An antibody Fv against a DUF2795 domain-containing protein

We start with an antibody Fv that sits against helices and an adjoining loop of a DUF2795 domain-containing protein from Methanobacterium. Nothing here has been made or measured: structures and binding outcomes alike are predictions.

The target: MRGGENLAQKRQKRFNVSPAQVEKSIKGTHFPAQKQDLIQRARENHANQDVLKVLENMPDKQFNSPVDISKAMGKM

The starting design: VH: QVQLVQSGAEVKKPGASVKVSCKASGYTFDKGRINWVRQAPGQGLEWMGWIFAKIGLINYAQKVQGRVTMTADTSTSTAYMDLRSLRSDDTAVYYCARRYKVEEGGGYVEGEVWGQGTTVTVSS VL: DIVMTQTPLSLSVTPGQPASISCKSSQSLLDSDGNIELYWYLQKPGQPPQLLIYENSNRASGVPDRFSGSGSGTDFTLKISRVEAEDVGIYYCMQQLGETITFGQGTKVEIK

This is the structural model for those sequences.
């Protein structure tokens, strides 16, 4: 089958994640937090797979505030 | 040896778009982010955004938000910056840049490689 | 956005003499890990910028030891202990606290 996917499905699957989307996905997190706490909060907030992938690539450390998460994304 | 090679100079009219490419060679592309920085004639450096292609994370400078799209093709180790609705004040040299680590003296130090720059001229 | 302000904007130096460039940020660049997210660049005439100092005080790969960075909080300094002809160009400070980047306006260094 040529292409395998129609163009509309490809565009719907292709998107890039912004830091703002990641930050929104973890809204309501209680700090200090571990990486797994961020991932769990994002799932509770219905984050898509691409956002979860960013969180899964975060360093394994304690995050003390939202600024730590912004820094981690800027340095990954 | 790490290199970033950019596409050639472009001349555009206001309202057009430009897409600049940045091809990585060596061990650079898939381990970090590519930054895009521009410099208008006689002016300082202005950050436009970065892309971390491995995980699909992208951030744009607020000044160009809505007019810029940064993409990457990992199979060709090439990053792209597409700037739309061009204005005369978008006339600049556009650079891509990548931070990397180098082993020195039993530890690591940071380095950074810059593309040669792509001149974009927007004139009536 | 964090504003980065450099002084002076222009500097003429006799070869072999020290030079000092100041950079002030509109907010602290100290992160919770104790890193200072302040960077220095040199753009030589006709060249792309090159990284000199990362995280305030660390010399980047290949940078001579006559370059040093220092400072804390919102006040930062780049020093060149003995300016050489090859040090001519425009120096920029830059911040990378969080996910955005801003540059200072640049300091042009010339040999007289």
């Amino acid at each position: 089958m040529r292409g395998g996917e129609n163009l509309a499905q490809k565009r719907q699957k292709r998107f890039n994640v912004s830091p703002a989307q990641v930050e929104k996905s973890i809204k309501g997190t209680h700090f200090p937090a571990q990486k797994q706490d961020l991932i769990q909060r994002a799932r509770e907030n219905h984050a898509n797979q691409d956002v979860l992938k960013v969180l899964e690539n975060m360093p394994d450390k304690q995050f003390n505030s939202p600024v730590d998460i912004s820094k981690a994304m800027g340095k990954m | 040896q790490v290199q970033l090679v950019q596409s050639g100079a472009e001349v555009k009219k206001p309202g057009a778009s430009v897409k600049v490419s940045c091809k990585a060679s060596g061990y650079t592309f898939d381990k970090g982010r590519i930054n895009w920085v521009r410099q208008a004639p006689g002016q300082g450096l202005e950050w436009m955004g970065w892309i971390f292609a491995k995980i699909g994370l992208i951030n744009y400078a607020q000044k160009v938000q809505g007019r810029v799209t940064m993409t990457a093709d990992t199979s060709t180790s090439t990053a792209y910056m597409d700037l739309r609705s061009l204005r005369s004040d978008d006339t600049a040299v556009y650079y891509c840049a990548r931070r990397y680590k180098v082993e020195e003296g039993g530890g690591y130090v940071e380095g950074e490689v810059w593309g040669q720059g792509t001149t974009v001229t927007v004139s009536s | 956005d964090i504003v980065m302000t450099q002084t002076p904007l222009s500097l003429s130096v006799t070869p072999g003499q020290p030079a000092s460039i100041s950079c002030k940020s509109s907010q602290s660049l100290l992160d919770s890990d104790g890193n200072i997210e302040l960077y220095w660049y040199l753009q030589k005439p006709g060249q792309p910028p090159q990284l000199l100092i990362y995280e305030n005080s660390n010399r980047a790969s290949g940078v001579p030891d006559r370059f040093s960075g220092s400072g804390s909080g919102t006040d930062f300094t780049l020093k060149i202990s003995r300016v050489e002809a090859e040090d001519v160009g425009i120096y920029y400070c830059m911040q990378q606290l969080g996910e955005t980047i801003t540059f200072g306006q640049g300091t042009k260094v010339e040999i007289k």

Numbering runs sequentially along each chain, without an antibody scheme. VH CDR-H2 lies along target residues 16 to 19 and reaches K53, V54, M73 and M76, while VH R33 hydrogen-bonds to the backbone near the target's C-terminus. Acidic VL residues form salt bridges with target K61, K71 and K75. Each step is made on the best design so far, the current lead, and compared with it.

We begin with VL G98L in CDR-L3, where the glycine only grazes target S70, K71 and G74. The modelled interface improves, and this becomes the current lead. The leucine packs against S70 and K71, probably filling space that glycine left empty. The gain comes even though VH L57 loses contact with target P19 and VL E99 loses its hydrogen bond to target S70.

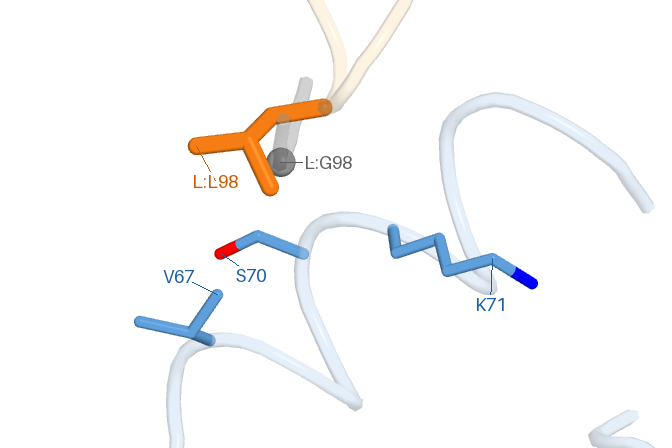
VL G98L beside target V67, S70 and K71, with the old side chain gray, the new one orange and target residues blue. Here and below, any dashes link polar atoms that lie close in one sampled model; a bond that most other predictions lack is treated as absent in the text.

Next is VH Y108P, at a CDR-H3 tyrosine with no lasting target contact. The modelled interface is essentially unchanged, so we keep tyrosine. Proline makes no steady contact either, which may be why so drastic a swap matters so little.

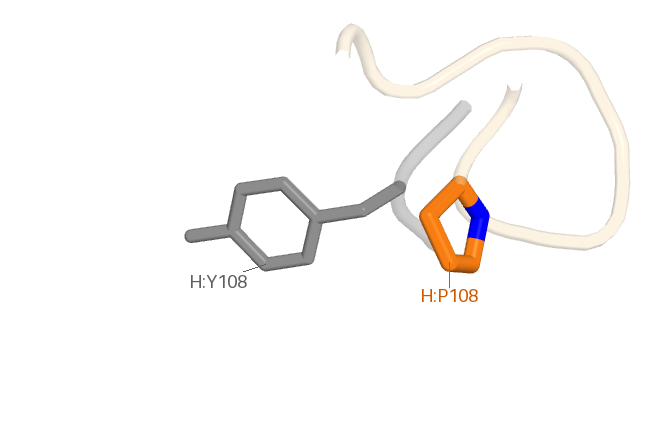
VH Y108P, with no target residue near enough to be drawn.

VH G56N replaces a CDR-H2 glycine whose backbone hydrogen-bonds to that of target V17. Here the modelled interface improves, and the asparagine joins the current lead. The same backbone bond persists, so the contacts do not explain the gain. Perhaps asparagine, which tolerates many of the turn conformations glycine adopts, holds the loop more firmly.

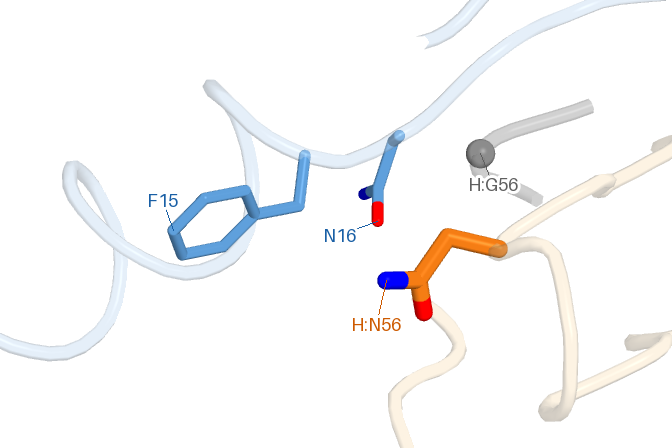
VH G56N near target F15 and N16.

Nearby, VH I58V shortens a residue that packs on target N16 and pairs backbones with V17. The modelled interface holds level, and isoleucine stays. Valine keeps both interactions, and the backbone of VH M70 picks up a hydrogen bond to target N16. The extra methyl group of isoleucine seems dispensable.

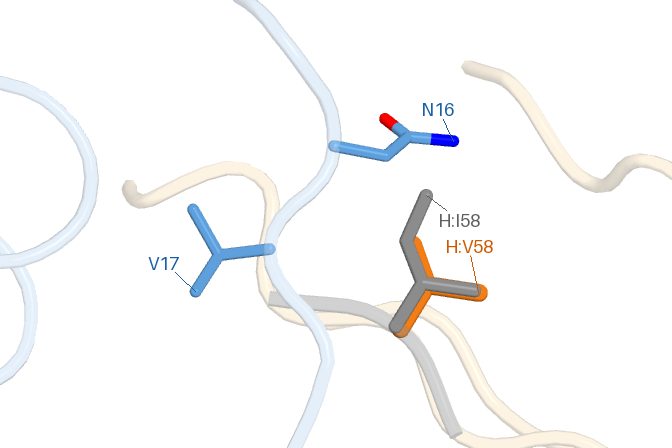
VH I58V beside target N16 and V17.

Now take VH L57W. The leucine rests against target V17, S18, V54 and M73, a largely hydrophobic patch. The modelled interface deteriorates sharply, and we discard the substitution. Tryptophan actually touches more, adding target P19, V22 and M76 and a hydrogen bond to the M76 backbone. But VH W50 loses its packing on target M73, and VH F52 on M76. The large ring probably crowds its neighbours out of place.

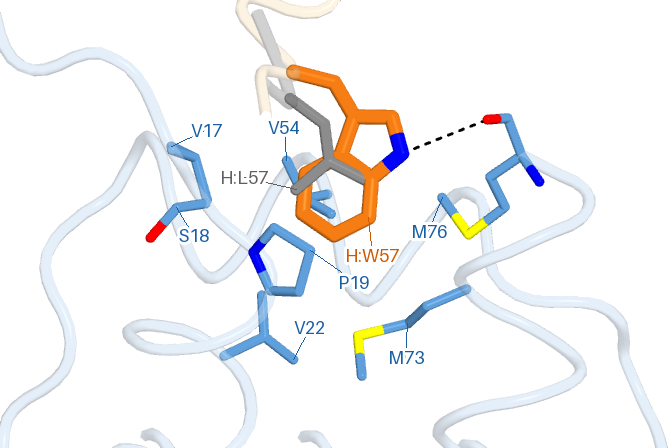
VH L57W among target V17, S18, P19, V22, V54, M73 and M76.

VH N59D puts a charge on a residue that packs against target P19. This makes no real difference to the modelled interface, and asparagine remains. Aspartate touches the same proline, suggesting that their shared shape matters more here than charge.

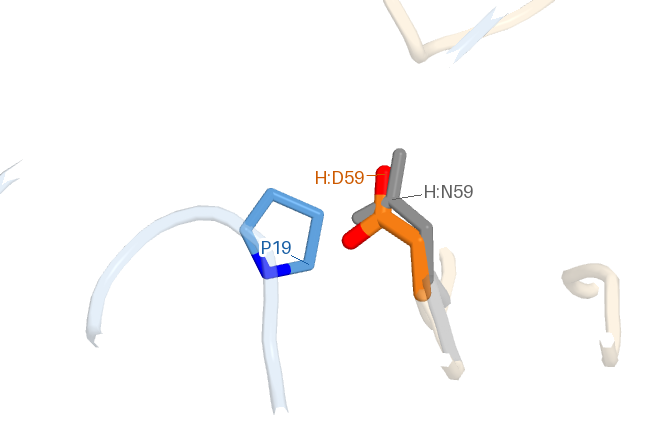
VH N59D next to target P19.

We then try VH N56Y + L57Q, changing both the residue that pairs with the target V17 backbone and the leucine on the hydrophobic patch. The modelled interface deteriorates severely, and the pair is dropped. The binder can no longer be placed with confidence, so we have no reliable contacts to read. Tyrosine may strain the turn, or glutamine may be too polar for the patch; this step cannot separate the two.

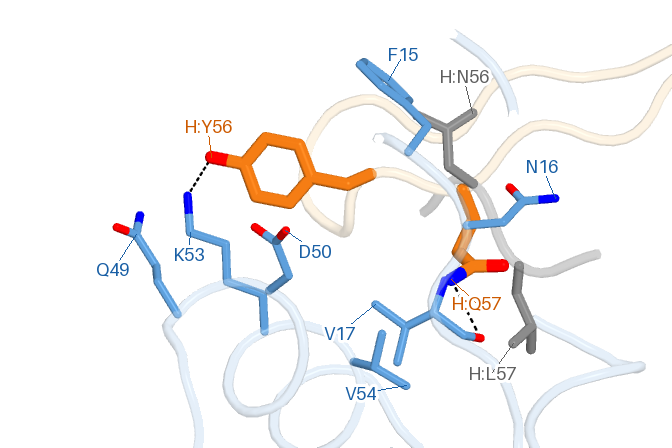
VH N56Y + L57Q with target F15, N16, V17, K53 and V54.

With VH I58N we return to the isoleucine that lies on target N16 and pairs with V17. There is a large deterioration in the modelled interface, so the current lead stands. Asparagine keeps those contacts and even adds a hydrogen bond to N16, leaving the loss unexplained by contacts. Since valine is tolerated, a branched, nonpolar side chain may be what supports this strand.

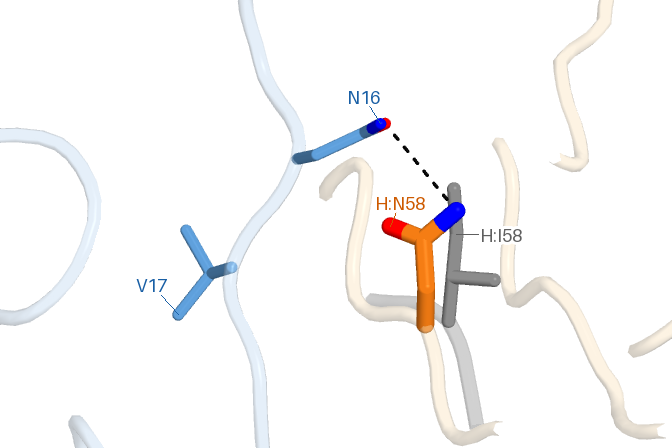
VH I58N beside target N16 and V17.

Over in CDR-L3, VL L97V alters a leucine that just brushes target K71. The modelled interface deteriorates, and leucine is retained. Valine brushes K71 too, so the contacts offer no reason. Leucine's length may help to shape the loop.

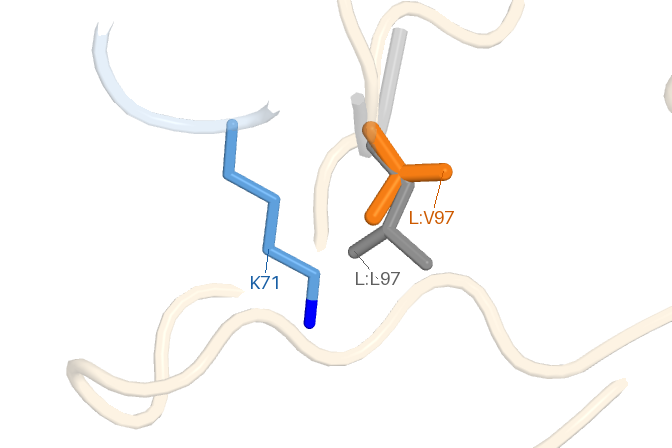
VL L97V near target K71.

VH L57Q + VL L97E makes two leucines polar, the first on the patch around target V17 and V54, the second at the edge of target K71. The modelled interface deteriorates badly, and neither is kept. Again the model finds no dependable placement. Both pairs containing VH L57Q end this way, which casts suspicion on a polar residue in that patch, though the glutamine is never tried alone.

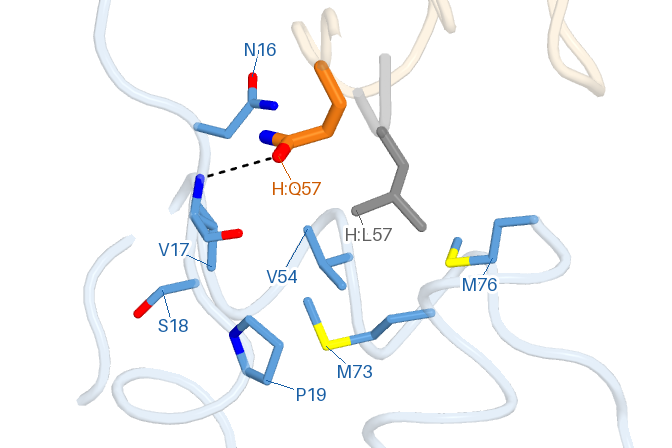
VH L57Q, from the pair with VL L97E, among target V17, S18, P19, V54, M73 and M76.

Now consider VH R33K + VL E99T. The CDR-H1 arginine hydrogen-bonds to the backbone of target M73 and M76 and packs on G74. The CDR-L3 glutamate touches target P19 and lies near the like-charged E23. Together the substitutions improve the modelled interface, and both enter the current lead. Lysine bonds to the backbone of M73, G74 and M76, while threonine packs on P19 and S70. VH W50 shifts from target M73 to P19, and VL L97 settles onto target K71, although VL D31 and D33 lose their salt bridges to that lysine. A better fit to the carbonyls at the helix end and relief of charge repulsion are both plausible, but we cannot credit either substitution alone.

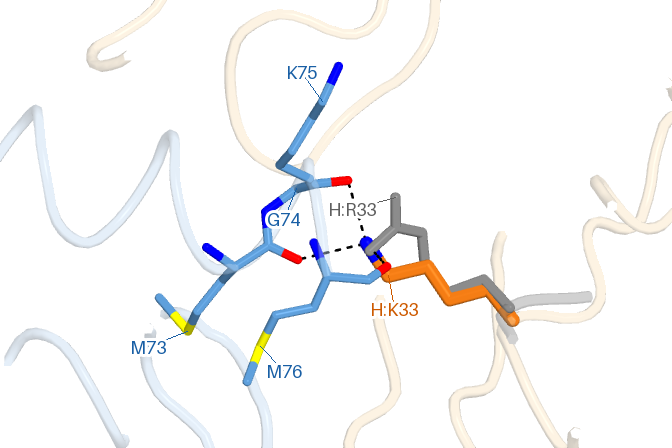
VH R33K, from the pair with VL E99T, beside target M73, G74, K75 and M76.

VH R99K changes a CDR-H3 arginine that has no consistent contact with the target. The modelled interface stays much as it was, and we keep arginine. Lysine preserves the charge and likewise makes no steady contact, so presumably the target notices little.

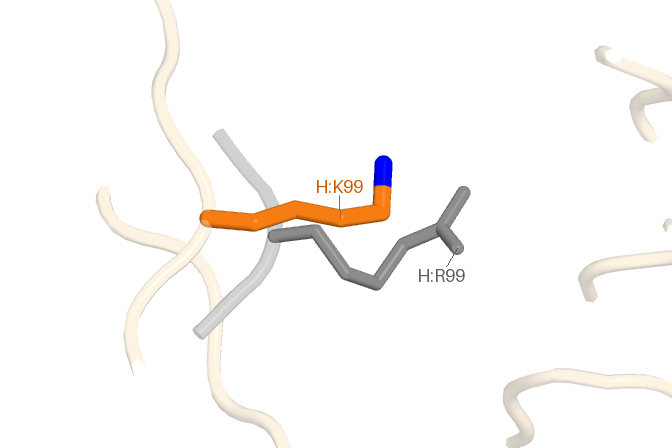
VH R99K, with no target residue close enough to show.

In CDR-L1, VL D31N neutralizes an aspartate that packs on target K71. The modelled interface is about the same, and the substitution is not adopted. Asparagine keeps the packing, while VL D33 loses its salt bridge to target K61. With the aspartate's own bridge to K71 already gone, its charge probably contributes little.

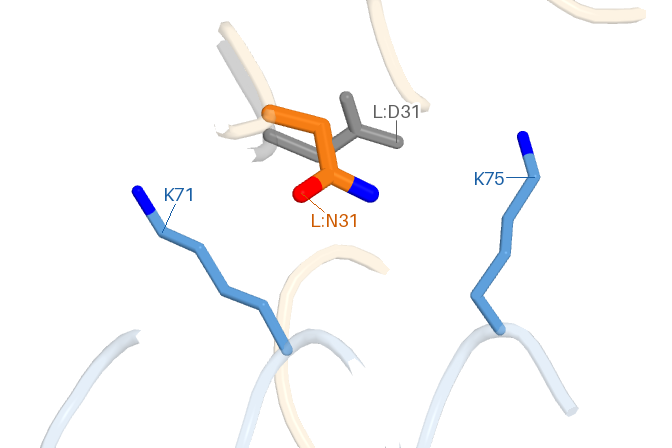
VL D31N near target K71 and K75.

VH I55R replaces the CDR-H2 isoleucine lying against target K53, V54 and N57. The modelled interface deteriorates steeply, and isoleucine stays. Arginine gives up that packing and hydrogen-bonds to the backbone of target A72. VH N56 loses its pairing with target V17, VH K33 loses its bonds to target M73 and M76, and new contacts appear at target Q12 and F15. A long cation seems to suit this spot beside K53 so poorly that the binder shifts.

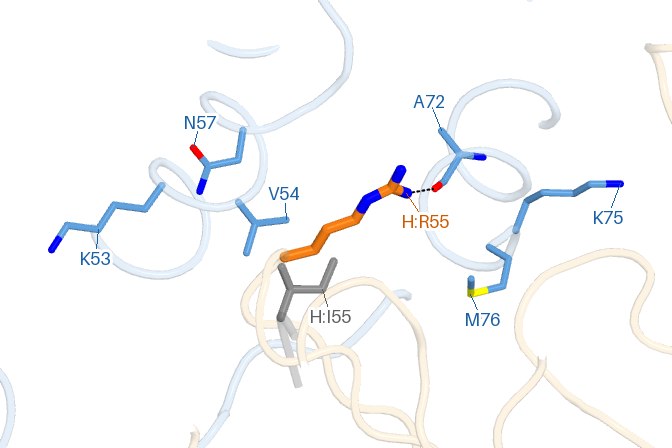
VH I55R with target K53, V54, N57 and A72.

VL L30F + D31S changes a leucine that skims target K71 and the aspartate packed against it. The modelled interface neither improves nor deteriorates appreciably, so the current lead is unchanged. The phenylalanine's backbone hydrogen-bonds to K71, serine makes only glancing contact, and VL D33 again loses its bridge to target K61. Gains and losses may cancel, or this edge may simply be permissive.

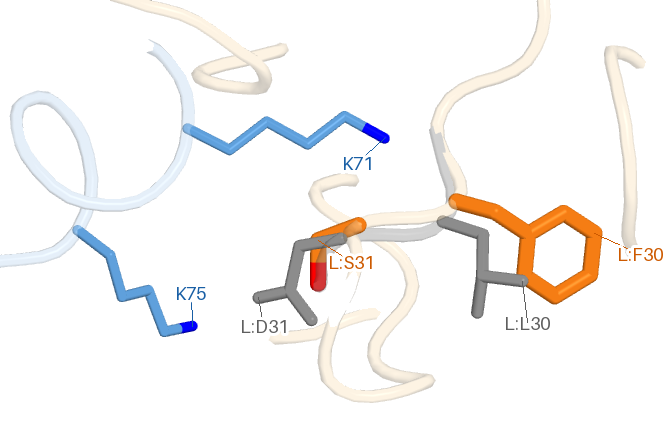
VL L30F + D31S near target K71 and K75.

The best design overall carries VH R33K + G56N and VL G98L + E99T. Its interface is confidently modelled and is predicted to be far better than the starting one.

Its sequence: VH: QVQLVQSGAEVKKPGASVKVSCKASGYTFDKGKINWVRQAPGQGLEWMGWIFAKINLINYAQKVQGRVTMTADTSTSTAYMDLRSLRSDDTAVYYCARRYKVEEGGGYVEGEVWGQGTTVTVSS VL: DIVMTQTPLSLSVTPGQPASISCKSSQSLLDSDGNIELYWYLQKPGQPPQLLIYENSNRASGVPDRFSGSGSGTDFTLKISRVEAEDVGIYYCMQQLLTTITFGQGTKVEIK

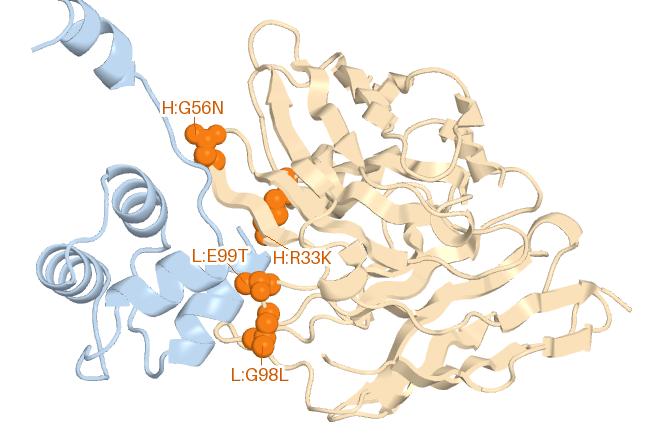
The final complex, with the target pale blue, the binder pale orange and side chains that differ from the start as orange spheres.

So what does this target want? The predictions favor a CDR-H2 that pairs backbones with target V17 and offers moderately sized hydrophobic side chains: isoleucine at VH 55, leucine at VH 57, and isoleucine or valine at VH 58, with asparagine preferred to glycine at VH 56. They favor leucines at VL 97 and 98 against target K71 and, as a pair, VH K33 at the target's C-terminal backbone with a small, neutral VL T99 by target P19 and S70. VH W50 and F52 on target P19 and M76, and VL E37 and E55 at target K75, remain in the interface, though none is varied.

There appears to be latitude at VH 59, at VL 30 and 31, and at the CDR-H3 positions tried. The predictions argue against arginine at VH 55, tryptophan and probably glutamine at VH 57, asparagine at VH 58, and valine at VL 97. Above all, they favor preserving the snug hydrophobic fit of CDR-H2 over adding contacts or hydrogen bonds at its expense.